The starting design is a 73-residue minibinder, modelled with two helices lying against its target, a winged helix-turn-helix transcriptional regulator from Leuconostoc. The structures and binding effects described here all come from computation, and none has been measured.

Target sequence: MIEETVEVHCNAYQVLKILKPKWTTDILVQILQNNTHFGTLLRSLPDINPRSLAIRLRFLEEQGILIRTKKNVNPPQFTYQLTKKGENMRPIFNAMNQWFDENI

Starting binder sequence: SLEAELYYLFAMMFEKRDAYYELKKELKKAEEEGASEEEIEKLRQALNEVESEDNKTFSKIMEVMKKIEKQNQ

Co-folded model of the target and the binder:
Amino acid sequence: MIEETVEVHCNAYQVLKILKPKWTTDILVQILQNNTHFGTLLRSLPDINPRSLAIRLRFLEEQGILIRTKKNVNPPQFTYQLTKKGENMRPIFNAMNQWFDENI
Amino acid sequence: SLEAELYYLFAMMFEKRDAYYELKKELKKAEEEGASEEEIEKLRQALNEVESEDNKTFSKIMEVMKKIEKQNQ
């Protein structure tokens, strides 16, 4: 068993696995652009249904990337904030955008 | 308003989905710890009931969203 190889592979691969499910990158881009309310996210992603959006958002919470907040308003509203782990993905997206701009 | 109703339905959806995930966590823990068949079956039944309620909430959300779409045409 090669423990060093497994740990390095899991870390890099786990980042890609987080982004792979449908809508995940789209959702993160919206939140990085301060579109953080469940309702406005749903409207900004026109082909996603509310259950699928809730499932994707829960997945990101479980990964430690987002925190859900229920606002004490009427009707209730749910918002999603990036954690420090989530904010650290911003340079990753910036690097990918730069690669695209330079090579595509 | 239809929009206010939709947001209350989103809150209900989150309540049911939070309950679903907590029950799944409890079921997994019970299975790992070797809980009785009776306890596991009670958790499975509770999980099924929450899934049924979640499906009903989802159907209502889609109905209200369709009404909002017609209103905006």
């Amino acid at each position: 068993m090669i423990e060093e190889t497994v740990e390095v592979h899991c870390n890099a691969y786990q980042v890609l696995k987080i982004l792979k499910p449908k809508w995940t990158t789209d959702i993160l881009v919206q939140i990085l652009q301060n579109n953080t309310h469940f309702g406005t996210l749903l409207r900004s992603l026109p082909d996603i249904n509310p259950r699928s959006l809730a499932i994707r958002l829960r997945f990101l919470e479980e990964q430690g990337i987002l925190i859900r907040t229920k606002k004490n308003v009427n009707p209730p509203q749910f918002t999603y904030q990036l954690t420090k782990k989530g904010e650290n993905m911003r340079p990753i997206f910036n690097a990918m955008n730069q690669w695209f701009d330079e090579n595509i | 308003s239809l929009e206010a109703e939709l947001y209350y339905l989103f809150a209900m959806m989150f309540e049911k989905r939070d309950a679903y995930y907590e029950l799944k966590k409890e079921l997994k823990k019970a299975e790992e710890e070797g809980a009785s068949e009776e306890e596991i079956e009670k958790l499975r039944q509770a999980l099924n009931e929450v899934e049924s309620e979640d499906n009903k909430t989802f159907s209502k959300i889609m109905e209200v969203m369709k009404k909002i779409e017609k209103q905006n045409q």

The binder's first helix lays Phe10, Ala11, Met13 and Phe14 across a nonpolar surface that includes the target's Phe38, Pro50 and Phe78, while its Asp18 pairs with target Arg68. The second helix brings Phe58, Ile61, Met62 and Met65 around the target's Asn49 and Pro50. Each mutant of the binder is built on, and compared with, the best design so far.

Y8R replaces a first-helix tyrosine that hydrogen-bonds to the target's Asn74 and rests against Pro75 and Pro76 in the same loop. The mutant comes out ahead in the prediction and is carried forward. Arg8 keeps only the Pro75 contact, and the binder's Tyr7 loses its own contact with that proline, so the contacts do not explain the gain.

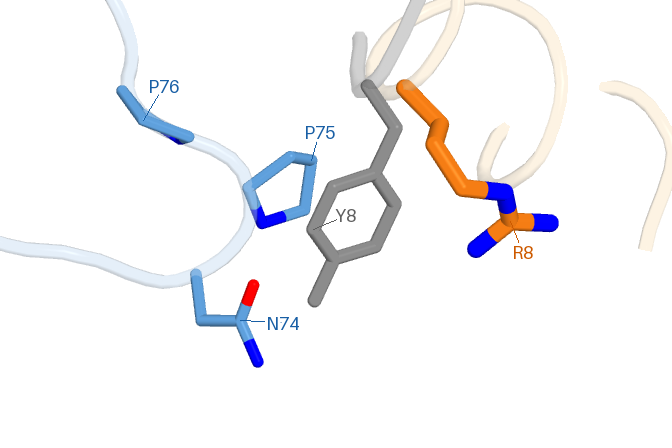
Y8R beside target Asn74, Pro75 and Pro76, with the old side chain in gray, the new one in orange and target residues in blue. Throughout, dashed lines are the polar contacts of just the one model drawn; a bond that most other predictions lack is treated as absent in the text.

R17L/Y21F/D54E alters both helices. Binder Arg17 touches target Ile55 but lies near the like-charged Arg51, Tyr21 leans on target Arg58, and Asp54 only grazes Arg51. The result is a predicted gain, and all three mutations are kept. Leu17 and Phe21 both meet Ile55, Phe21 still covers Arg58, and Glu54 forms a salt bridge with Arg51. The binder's Asp18 also gains a bridge to Arg58. Relieved repulsion, better nonpolar packing and a longer acidic side chain could each contribute.

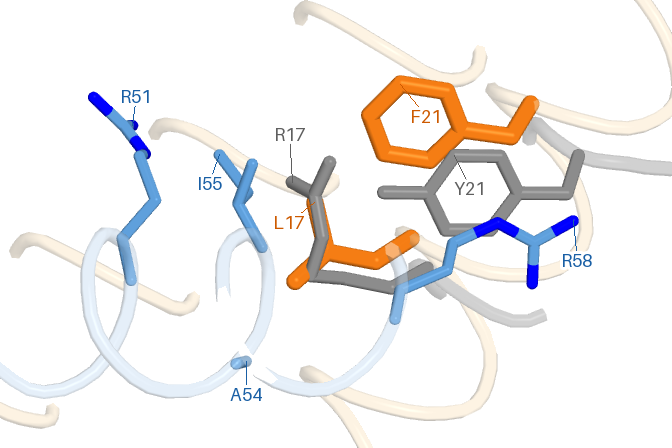
R17L and Y21F with target Arg51, Ala54, Ile55 and Arg58.

F21Q puts a polar amide in place of the ring lying against target Ile55 and Arg58. It underperforms in silico by a wide margin, and Phe21 stays. Gln21 merely brushes the target's Arg58 and Glu62, and binder Leu17 loses Ile55 too. The ring probably supports a shared nonpolar patch that glutamine cannot maintain.

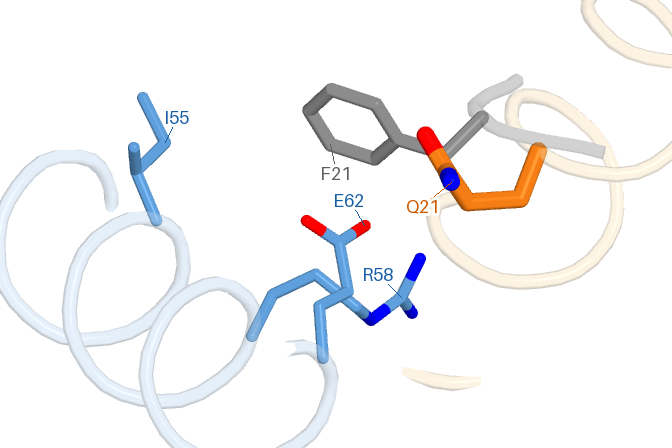
F21Q with target Ile55, Arg58 and Glu62.

M65H changes a second-helix methionine that touches the target's Leu42 and Pro50. A large predicted loss follows, and the mutation is dropped. His65 makes no lasting contact, which suggests that this nonpolar spot suits a flexible, greasy chain better than a rigid, polar ring.

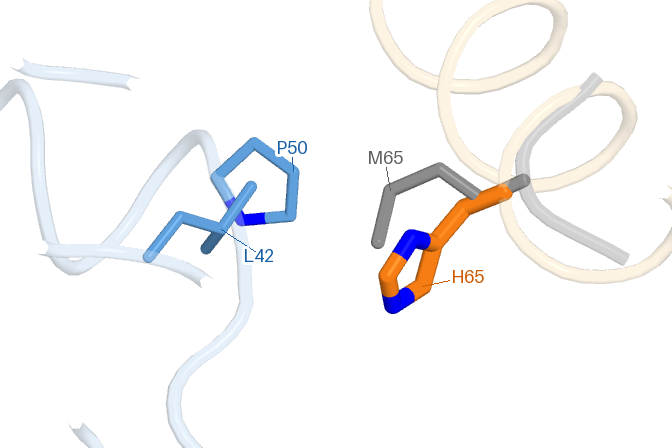
M65H with target Leu42 and Pro50.

Y7A/F21V removes two aromatic rings from the binder: Tyr7, against target Pro75 and Gln77, and Phe21, against Ile55 and Arg58. The pair comes out far behind in the prediction and is discarded. The binder can no longer be placed reliably on the target. Lost packing at both ends of the helix's contact surface is a plausible cause, though the two effects cannot be separated.

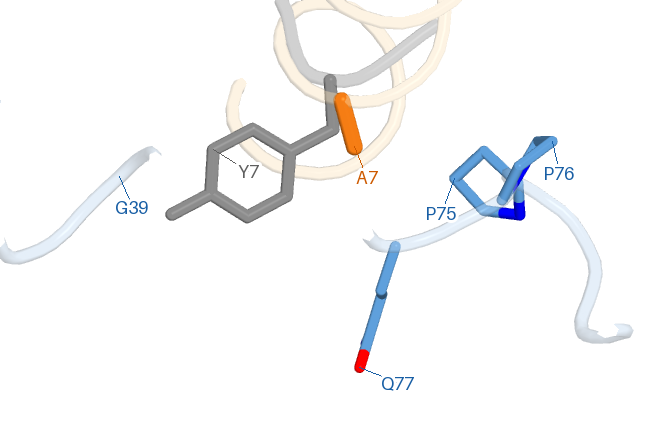
Y7A with target Gly39, Pro75, Pro76 and Gln77.

D18K/K25E/I61A reverses two charges and shortens a nonpolar side chain. Binder Asp18 bridges to target Arg58 and Arg68, Lys25 pairs with Glu62 while sitting near Arg58, and Ile61 touches Pro50. The predicted loss is large, and none of the three is kept. The model yields no trustworthy arrangement of the complex. A lysine facing two arginines may well be repelled, but the other mutations could share the blame.

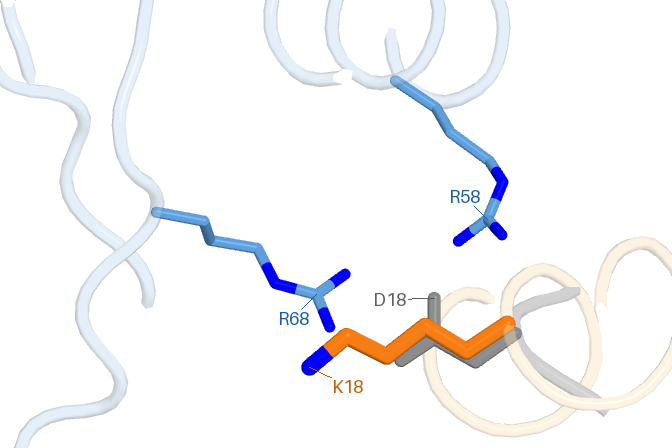
D18K, laid onto the earlier design's pose, with target Arg58 and Arg68.

A4N/F14I changes Ala4, which only skims target Pro75, and Phe14, which contacts target Phe38, Ala54, Arg68 and Phe78. This mutant outperforms in silico and becomes the best design so far. Asn4 settles against Pro75, while Ile14 touches just Phe38 and Phe78. The binder's Glu15 now reaches Phe78 and forms a salt bridge with target Lys70, and its Phe58 gains Pro50. A smaller residue at position 14 may let the helix seat better, although Asn4 could also be responsible.

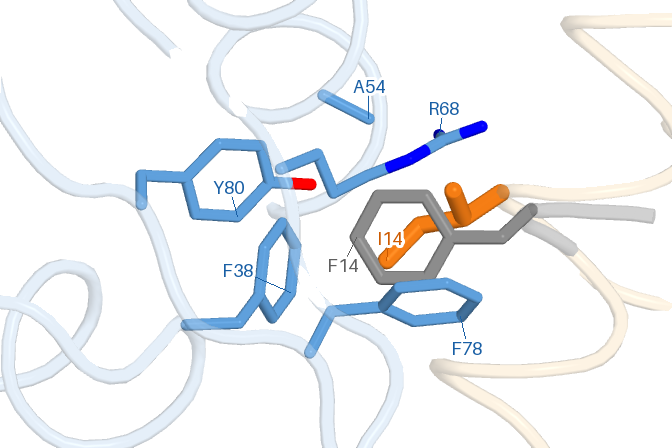
F14I with target Phe38, Ala54, Arg68, Phe78 and Tyr80.

A11I/K25E enlarges the alanine against target Pro76 and Phe78 and reverses the lysine paired with target Glu62. The prediction is essentially unchanged, and neither mutation is adopted. Ile11 adds contacts with the target's Lys70 and Gln77, Glu25 has no stable partner, and binder Glu22 loses its bridge to Arg58. These shifts may cancel, or each may matter little.

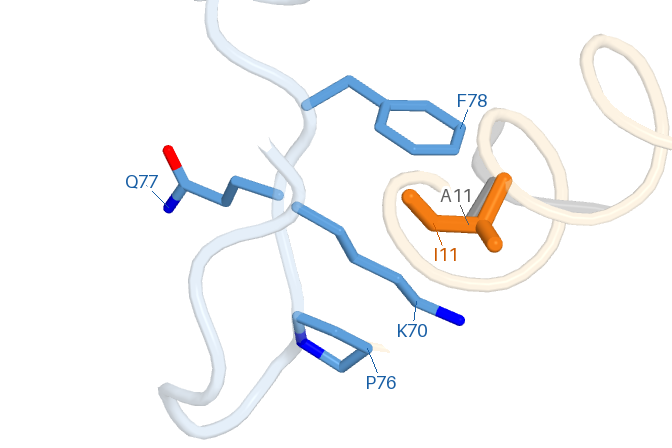
A11I with target Lys70, Pro76, Gln77 and Phe78.

I14A trims the side chain touching target Phe38 and Phe78 to a methyl group. The mutant falls far behind in the prediction, so Ile14 remains. No dependable binding geometry emerges. Alanine presumably leaves a gap between the target's rings, pointing to position 14 as an anchor.

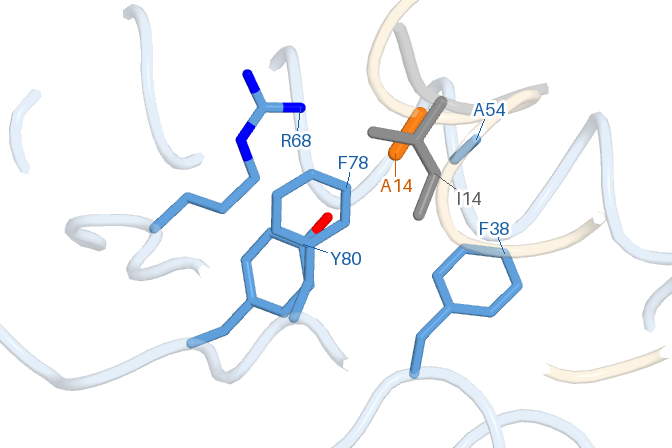
I14A with target Phe38, Ala54, Arg68, Phe78 and Tyr80.

N4R lengthens the residue resting on target Pro75 and gives it a positive charge. It draws level in silico, and Asn4 is retained. Arg4 keeps the proline contact and hydrogen-bonds to the backbone of target Asn74. At the edge of the interface, such a bond may be worth little more than the bonds to water it replaces.

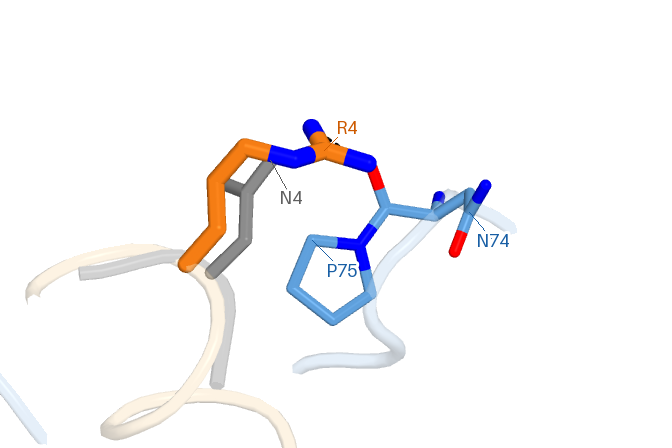
N4R with target Asn74 and Pro75.

I14W/E22Y/N55Q changes the binder's Ile14, against target Phe38 and Phe78, its Glu22, bridged to Arg58, and its Asn55, hydrogen-bonded to Arg51. It brings a large predicted loss and is set aside. Trp14 touches more of the target, adding Ala54, Leu57, Arg68 and Tyr80, but Tyr22 hardly reaches Arg58 and Gln55 finds no regular partner. Binder Glu15 also loses Lys70 and Phe78. The bulky indole may disturb the helix's seating, though the lost polar contacts could matter as well.

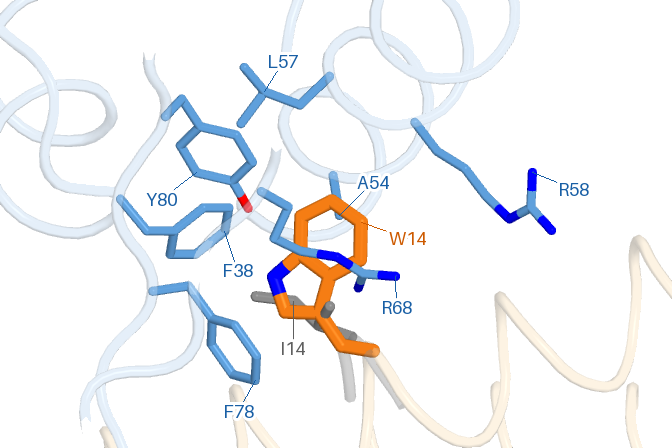
I14W with target Phe38, Ala54, Leu57, Arg58, Arg68, Phe78 and Tyr80.

L17I swaps the leucine on target Ile55 for its isomer. There is no appreciable predicted change, and Leu17 stays. Ile17 still touches Ile55, although binder Phe21 loses that contact and Glu15 loses Phe78. Either aliphatic shape seems adequate here.

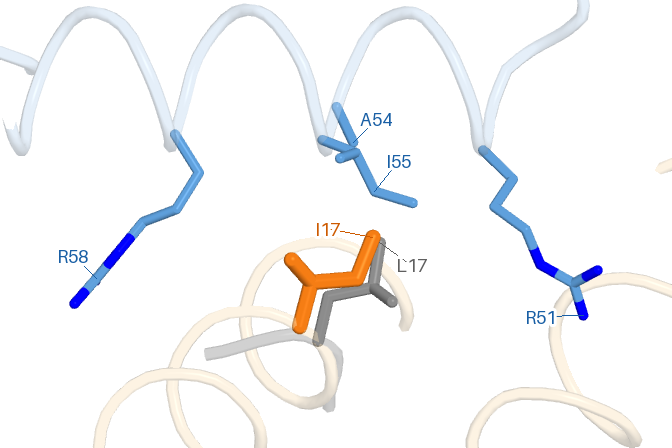
L17I with target Arg51, Ala54, Ile55 and Arg58.

F10L/I14F/F21Y replaces Phe10, which contacts target Phe38, Leu42 and Pro50, and restores the starting residues in place of Ile14, against Phe38 and Phe78, and Phe21, against Ile55 and Arg58. The combination comes out behind in the prediction and is not kept. Leu10 touches only Phe38, and Tyr21 only Arg58. Phe14 regains Ala54 and Arg68, but binder Glu15 again loses Lys70 and Phe78. That pattern fits the idea that a large ring at position 14 displaces its neighbour, without proving it causes the loss.

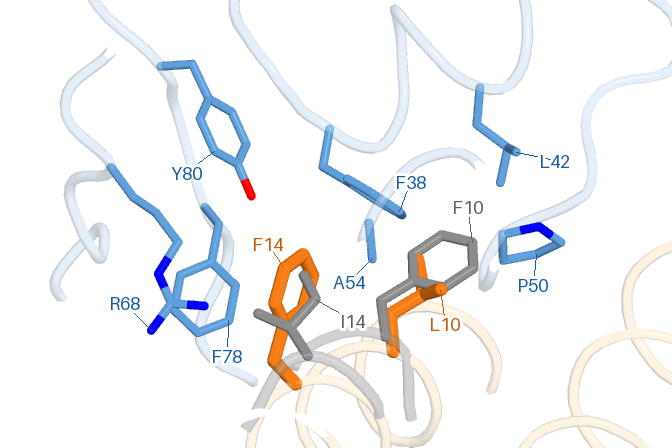
I14F and F10L with target Phe38, Leu42, Pro50, Ala54, Arg68, Phe78 and Tyr80.

E22K reverses the charge of a glutamate bridged to target Arg58. The two designs tie in the prediction, leaving Glu22 in place. Lys22 has no persistent contact, and binder Lys25 loses its bridge to Glu62. Both ion pairs appear dispensable, perhaps because water competes for them.

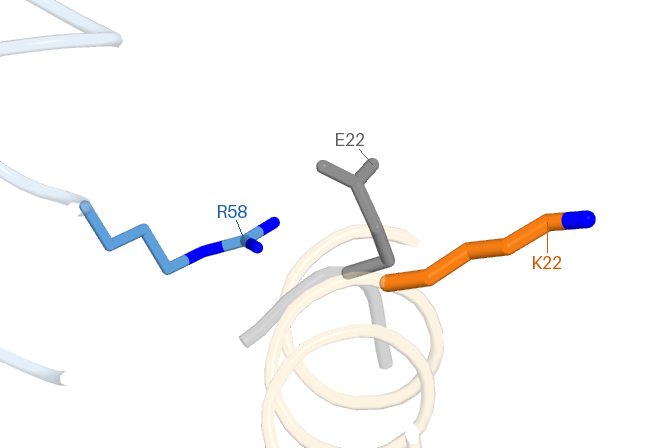
E22K with target Arg58.

E15W replaces the glutamate that pairs with target Lys70 and touches Phe78. The predicted effect is neutral, and the mutation is not taken up. Trp15 lies against target Pro76 and Phe78, while binder Ala11 loses both. New packing may offset what is given up, so the Lys70 bridge does not look essential.

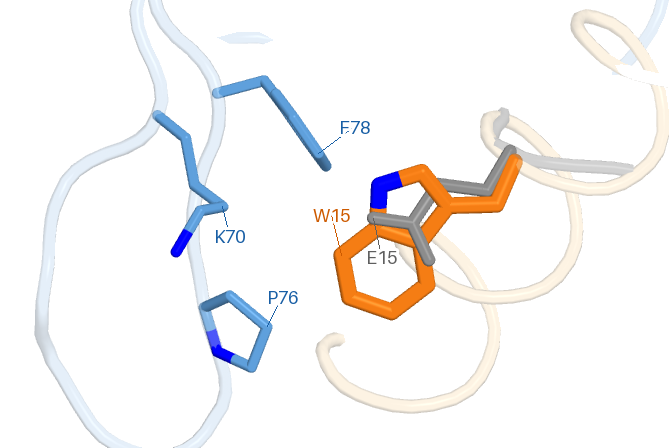
E15W with target Lys70, Pro76 and Phe78.

F10L/E22L puts leucine in place of the ring on target Phe38, Leu42 and Pro50 and of the glutamate paired with Arg58. The mutant holds even in silico, and the best design so far stands. Here Leu10 preserves the ring's contacts, while Leu22 makes no consistent contact and binder Lys25 loses Glu62. Leucine thus seems sufficient at position 10, so the earlier loss with F10L/I14F/F21Y probably involved the accompanying mutations.

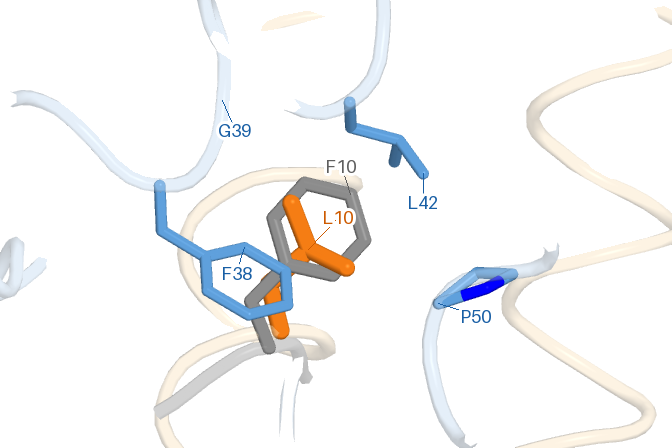
F10L with target Phe38, Gly39, Leu42 and Pro50.

K25S shortens the lysine that pairs with target Glu62 near Arg58. Neither a predicted gain nor a loss results, and Lys25 is kept. Ser25 does not engage the target steadily, and binder Glu22 loses Arg58, again suggesting that these outer salt bridges contribute little.

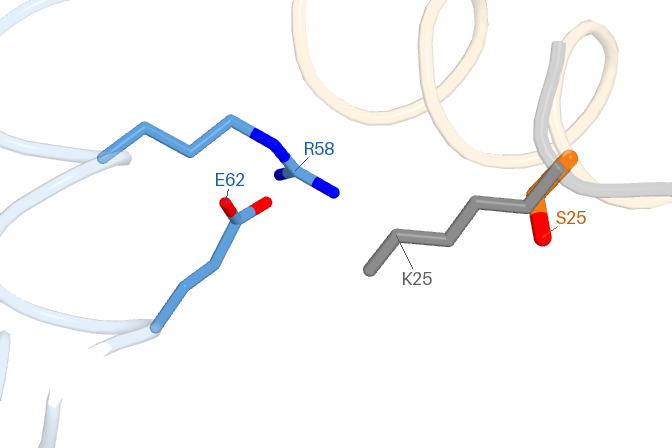
K25S with target Arg58 and Glu62.

The best design overall carries A4N/Y8R/F14I/R17L/Y21F/D54E. It comes out far ahead of the starting design in the prediction, and its interface is modelled with confidence.

Final binder sequence: SLENELYRLFAMMIEKLDAYFELKKELKKAEEEGASEEEIEKLRQALNEVESEENKTFSKIMEVMKKIEKQNQ

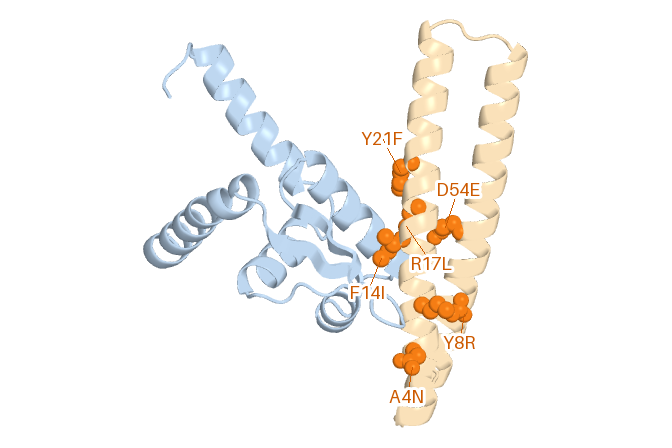
The whole final complex, with the target in pale blue, the binder in pale orange and the side chains that differ from the start as orange spheres.

Against this target, the predictions favor well-fitted nonpolar side chains over sheer contact area. Binder position 14 does best with a medium-sized residue such as isoleucine against target Phe38 and Phe78. Position 21 favors phenylalanine over target Ile55 and Arg58, and position 65 favors methionine on Leu42 and Pro50. Position 10 accepts phenylalanine or leucine, and position 17 leucine or isoleucine. Acidic residues at binder positions 18 and 54 complement the target's Arg58, Arg68 and Arg51, though neither was varied alone. Arginine is preferred to tyrosine at position 8 for reasons that remain unclear, while positions 4, 11, 15, 22 and 25 tolerate change. The clearest things to avoid are alanine at 14, glutamine at 21 and histidine at 65. On the weaker evidence of combined mutations, the predictions also disfavor a large ring at 14, small residues at 7, 21 and 61, and positive charge at 17 or 18, facing the target's arginines.